A binder for salutaridine reductase has to cover a surface where oily methionine and aromatic side chains lie beside loops with exposed backbone. Burying the oily groups is favorable, but a polar group stripped of water needs a new hydrogen-bond partner.

The target sequence is: METRVAVVTGGNRGVGLEICRQLASNGILVVLTARDEEKGCQAVKALHQSGLSGVTFHQLDVIDRSSILLLVEFVRTKFGKLDILVNNAAIGGTTIDPERLSELLKQDPKASSQEDMMGFVNSYVGSLQQNYEMAKECLEINFYGTKNVTDWLVPLLLQSNSGKVINLSSKISQLKFISNEGVIKVLSDIDNLSDEKLKDVSGMFLKDFKDGNLEANGWQPVTSAYAVSKTLVNAYSRLLAKKHPLLEVCCVNPGFVKTDMNYGMGLISAEEGAKAPVRLALQELRGHSCLYFEQCEIAEF

The starting design, an 80-residue helical minibinder, is: MSEILEILEEIAFEVFAVVPDPRDAKKAIVIFIHSFLIPGDPDEVYKELFGDEEGRERFEEFAESEDFEELKEDILEILS

All structures and binding effects here are computed estimates that only experiments could confirm. Each step changes the current lead, initially the starting design. Changes are always in the binder, and residues numbered above 80 always belong to the target.

The first step is F36K+F50L. F36 in helix 2 rests against target K171, I172 and F256, and F50 in helix 3 touches M265. The variant scores far below the starting design. No reliable binding pose emerges. A lysine placed among nonpolar groups and beside another lysine is probably costly, although the loss of the F50 ring may also matter.

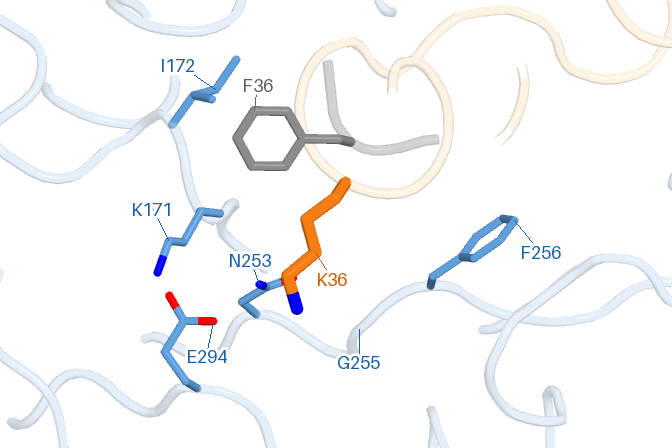
F36K is shown near target K171, I172 and F256, with the old side chain gray, the new one orange and target residues blue. Throughout, dashed lines are the polar contacts of just the one model drawn; some don't hold up in repeat predictions, and the text doesn't count them.

L37Y+P39R alters the end of helix 2 and the following loop, where L37 meets target V222 and T223 and P39 lies against Y226. The modelled interface deteriorates sharply. The binder has no dependable placement, perhaps because these larger side chains do not fit or because the loop needs proline's rigidity.

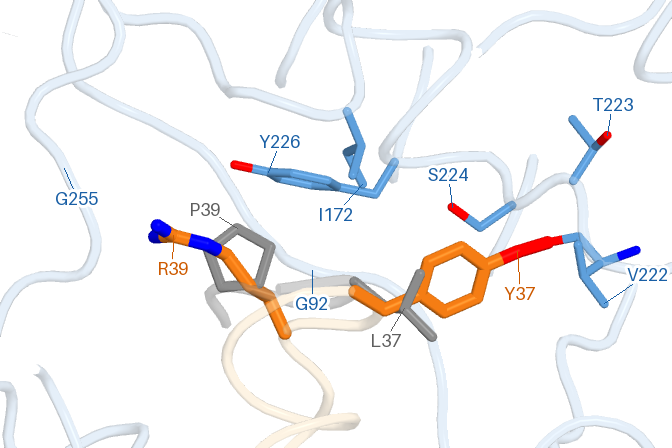
L37Y+P39R is shown with target V222, T223 and Y226.

In E60L+L76K, the old glutamate in helix 4 touches target Y263, and the old leucine in helix 5 only grazes L267. The result is about level with the current lead, which stays. L60 still touches Y263, and K76 hydrogen-bonds to the L267 backbone. Contacts appear elsewhere, while L79 loses F256, so gains and losses may cancel.

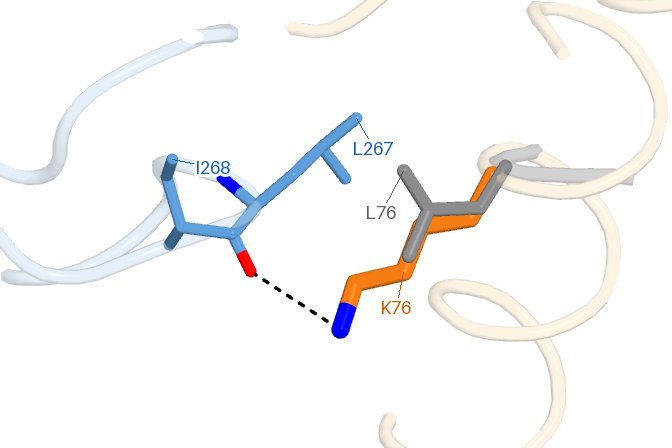
L76K is shown beside target L267 and I268.

Next comes G40E+E48V. Loop residue G40 has no lasting target contact, whereas E48 in helix 3 lies against P98, L101 and S102 and hydrogen-bonds to that serine. The pair outperforms the current lead in silico and is carried forward. E40 reaches target A90, I91 and Y226, donating no side-chain hydrogen but accepting a hydrogen bond from the tyrosine. V48 keeps its neighbors without the serine bond. Filling an empty site and matching valine to a largely nonpolar patch could both help.

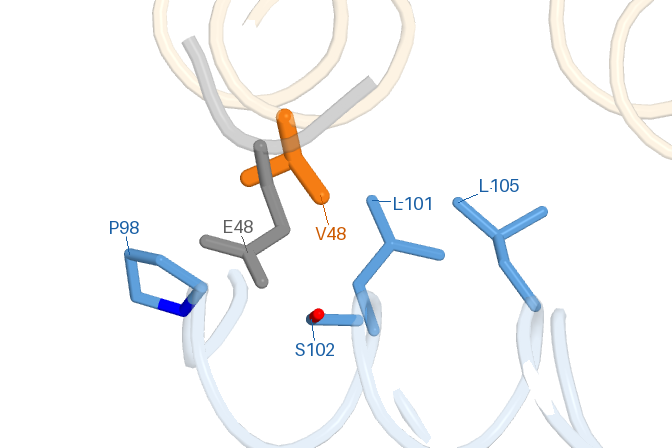
E48V is shown against target P98, L101, S102 and L105.

L5E+K72I+L79I follows. L5 in helix 1 touches target V222. In helix 5, K72 touches L267, while L79 contacts F256 and bonds through its backbone to K171. The modelled interface improves, and this variant becomes the current lead. E5 has no steady partner, both isoleucines retain their predecessors' contacts, and a few contacts elsewhere disappear. Isoleucine may suit L267 better than lysine does, but the contacts do not clearly explain the gain.

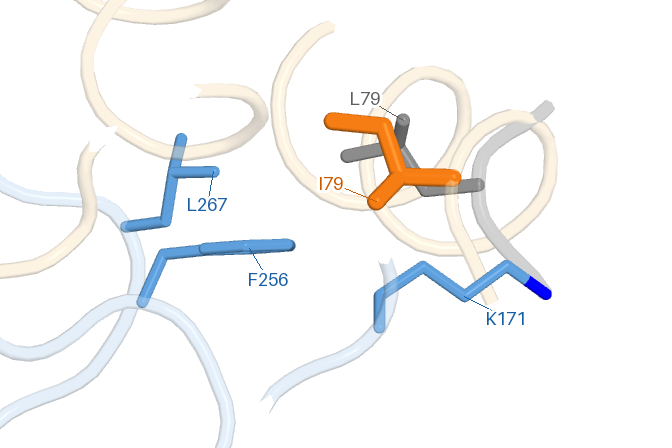
L79I is shown with target K171, F256 and L267.

I33D+P42E replaces a helix 2 isoleucine nestled against target V121 and Y124, together with a helix 3 proline that has no regular partner. The design underperforms badly in silico. No credible pose is found. Burying aspartate in a hydrophobic patch is the likeliest problem, though removing the proline could disturb the start of helix 3.

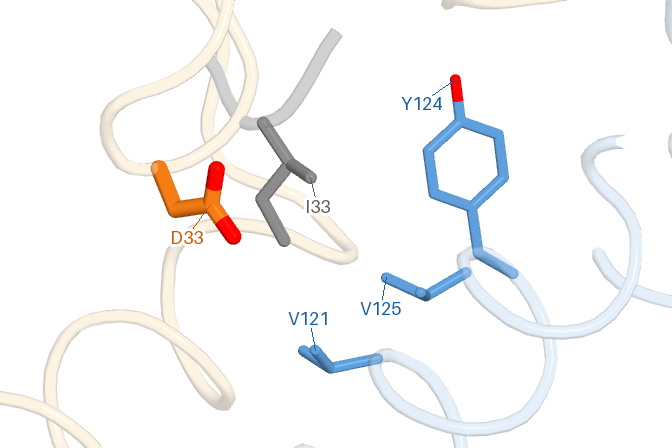
I33D, laid onto the earlier design's pose, is shown with target V121, Y124 and V125.

The step F13L+I29V+L49I involves binder F13 against target Q114, I29 against F120 and V121, and L49 against L105. It scores about the same as the current lead and is not adopted. L13 keeps Q114, V29 keeps only F120, and I49 scarcely reaches L105. E40 loses its Y226 hydrogen bond as D41 gains one to the G92 backbone. These positions seem to tolerate modest changes that preserve hydrophobic character.

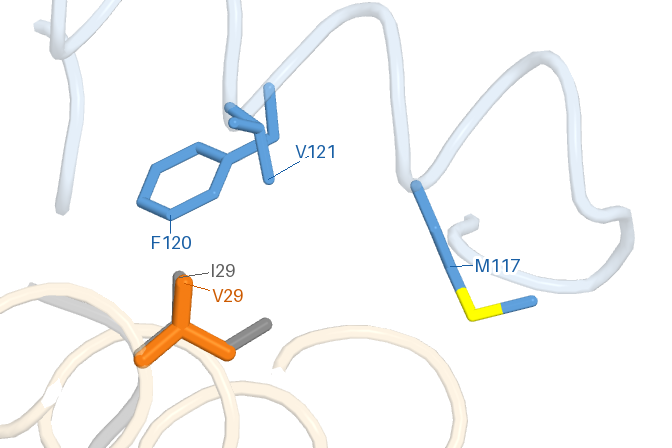
I29V is shown with target M117, F120 and V121.

In K26L+I79Y+S80E, the original K26 of helix 2 hydrogen-bonds to the target Q107 backbone and leans on F120. I79 contacts F256 and the target's K171, which S80 just brushes. This combination scores far below the current lead. Its placement is unresolved. Leucine cannot replace lysine's side-chain hydrogen bond, but a bulky tyrosine or added charge at the terminus might also be responsible.

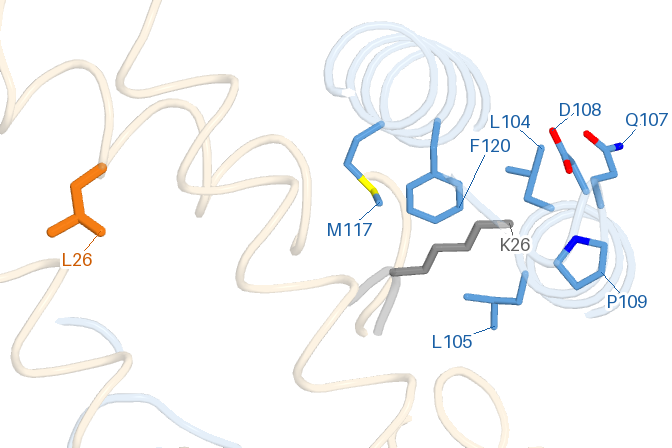
K26L, laid onto the earlier design's pose, is shown near target L105, Q107 and F120.

K26E+I31A changes the same lysine, with its Q107 and F120 contacts, and a helix 2 isoleucine that touches target M265. The modelled interface deteriorates severely. Again no trustworthy pose forms. Neither glutamate nor leucine can donate a side-chain hydrogen bond to a backbone carbonyl, which suggests that K26 matters, although neither replacement is tested alone and alanine also removes nonpolar bulk.

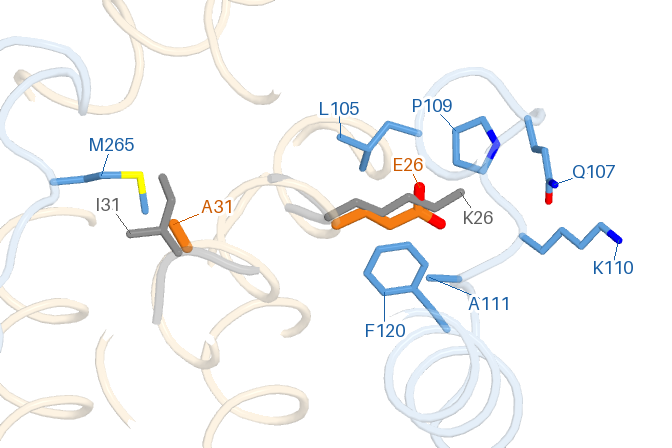
K26E+I31A is shown with target Q107, F120 and M265.

V48F+I72L revisits the valine against target P98, L101 and S102 and the isoleucine against L267. The variant underperforms the current lead in silico. Both new residues keep the same partners, and Y46 and F50 gain contact with Y263, so lost contacts are no explanation. Position 48 may prefer a compact side chain, or position 72 the shape of isoleucine.

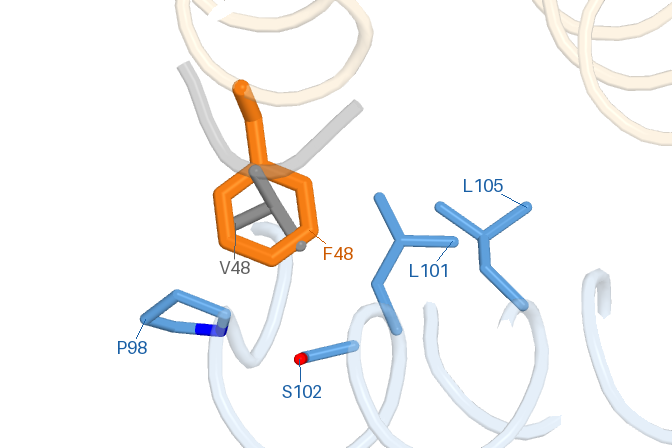
V48F is shown against target P98, L101, S102 and L105.

I29V+I38G shortens the isoleucine on target F120 and V121 and removes the loop side chain lying on G92, T94 and T223. It scores far below the current lead. V29 retains F120, but G38 only skims Y226, and E40 loses both its packing and its hydrogen bond with that tyrosine. Because I29V appears earlier in a neutral combination, suspicion falls on glycine, which probably leaves a gap and loosens the loop.

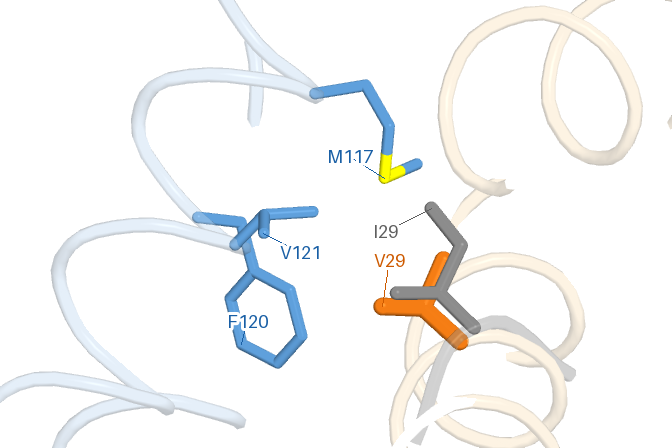
I29V is shown beside target M117, F120 and V121.

I38K+E40D+K47A changes I38, on target G92, T94 and T223, and E40, on A90, I91, G92 and Y226. K47 in helix 3 has no consistent contact. The modelled interface deteriorates greatly. The binder shifts, K38 moves onto Y226, and the shorter D40 bonds to the backbone of G92, G93 and T94. P39 loses Y226, and K26 loses its Q107 bond. The new hydrogen bonds apparently cannot make up for the original fit.

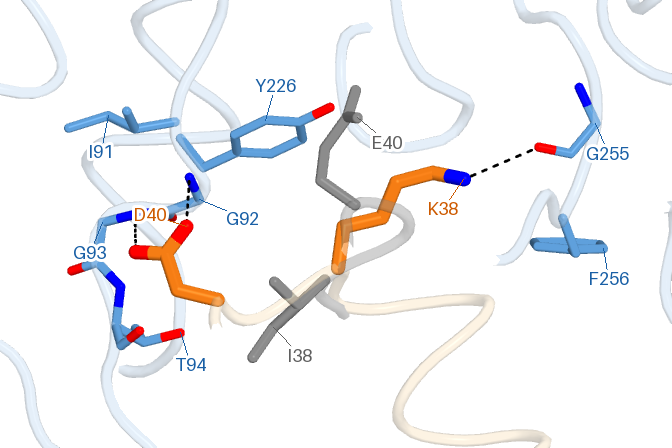
E40D+I38K is shown near target G92, T94 and Y226, with the old binder laid onto the new pose.

With S35H+P39V, the residues replaced are a helix 2 serine against target F256 and the proline against Y226. In silico, the variant underperforms by a wide margin. H35 still touches F256, but the pose moves, V39 meets T94 and T95, and F32, I33 and I38 each lose a partner. Histidine may crowd the site, and the poor showing of both variants lacking P39 hints that proline shapes the loop.

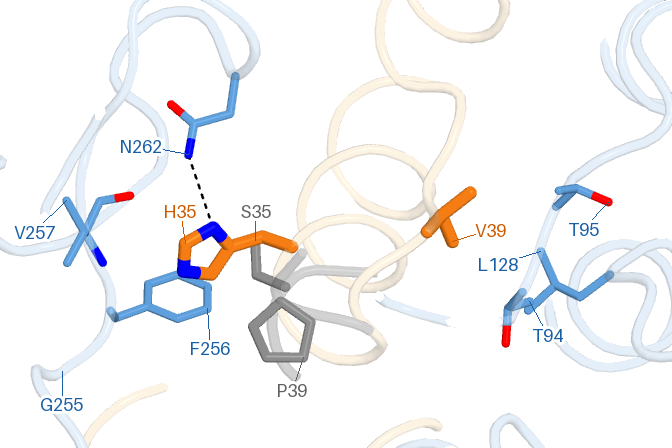
S35H+P39V is shown with target T94, T95 and F256.

F16H+V18R alters helix 1, where F16 touches target M117 and V18 has no stable contact. The design scores above the current lead and replaces it. H16 hydrogen-bonds to the S112 backbone and lies against S113 and Q114, while R18 stays unengaged. A12 gains M118, P22 gains S112 and F50 gains Y263, though binder D41 loses its salt bridge to target R13. A polar ring plausibly suits this exposed backbone, but an indirect contribution from R18 remains possible.

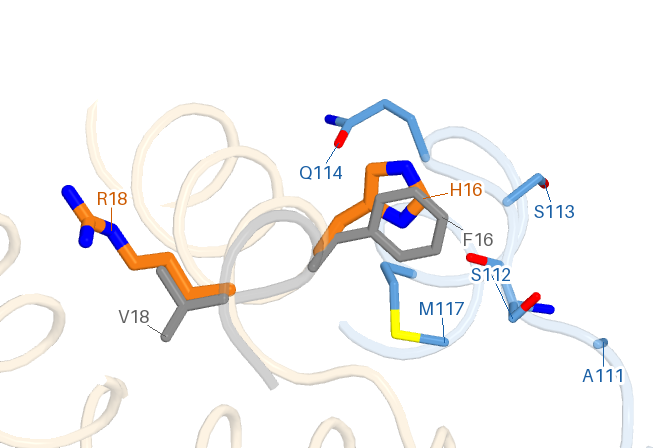
F16H+V18R is shown near target S112, S113, Q114 and M117.

The best design overall combines G40E+E48V, L5E+K72I+L79I and F16H+V18R. It scores far above the start, with a confidently predicted interface, and its sequence is: MSEIEEILEEIAFEVHARVPDPRDAKKAIVIFIHSFLIPEDPDEVYKVLFGDEEGRERFEEFAESEDFEELIEDILEIIS

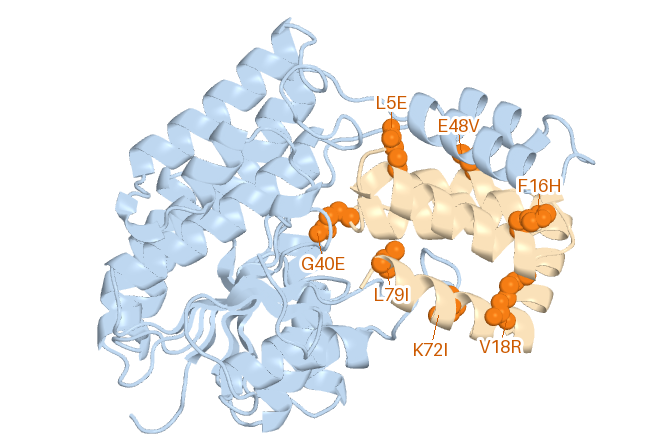
The final complex is shown with the target pale blue, the binder pale orange and side chains that differ from the start as orange spheres.

The predictions favor a hydrophobic helix 2, with I33 on target V121 and Y124, F36 by K171 and F177, and L37 on V222. They favor I38 and P39 in the following loop, and a glutamate at 40 long enough to reach Y226. Around this center, the preferred design has a compact nonpolar residue at 48, isoleucine at 72 against L267, and side chains at 16 and 26 that can hydrogen-bond to target backbone. Since the changes come in groups, each individual preference is an inference. The predictions argue against charge at 33, 36 or 38, added bulk at 35, 37 or 48, and any replacement that strips the loop of its shape or position 26 of its hydrogen-bond donor.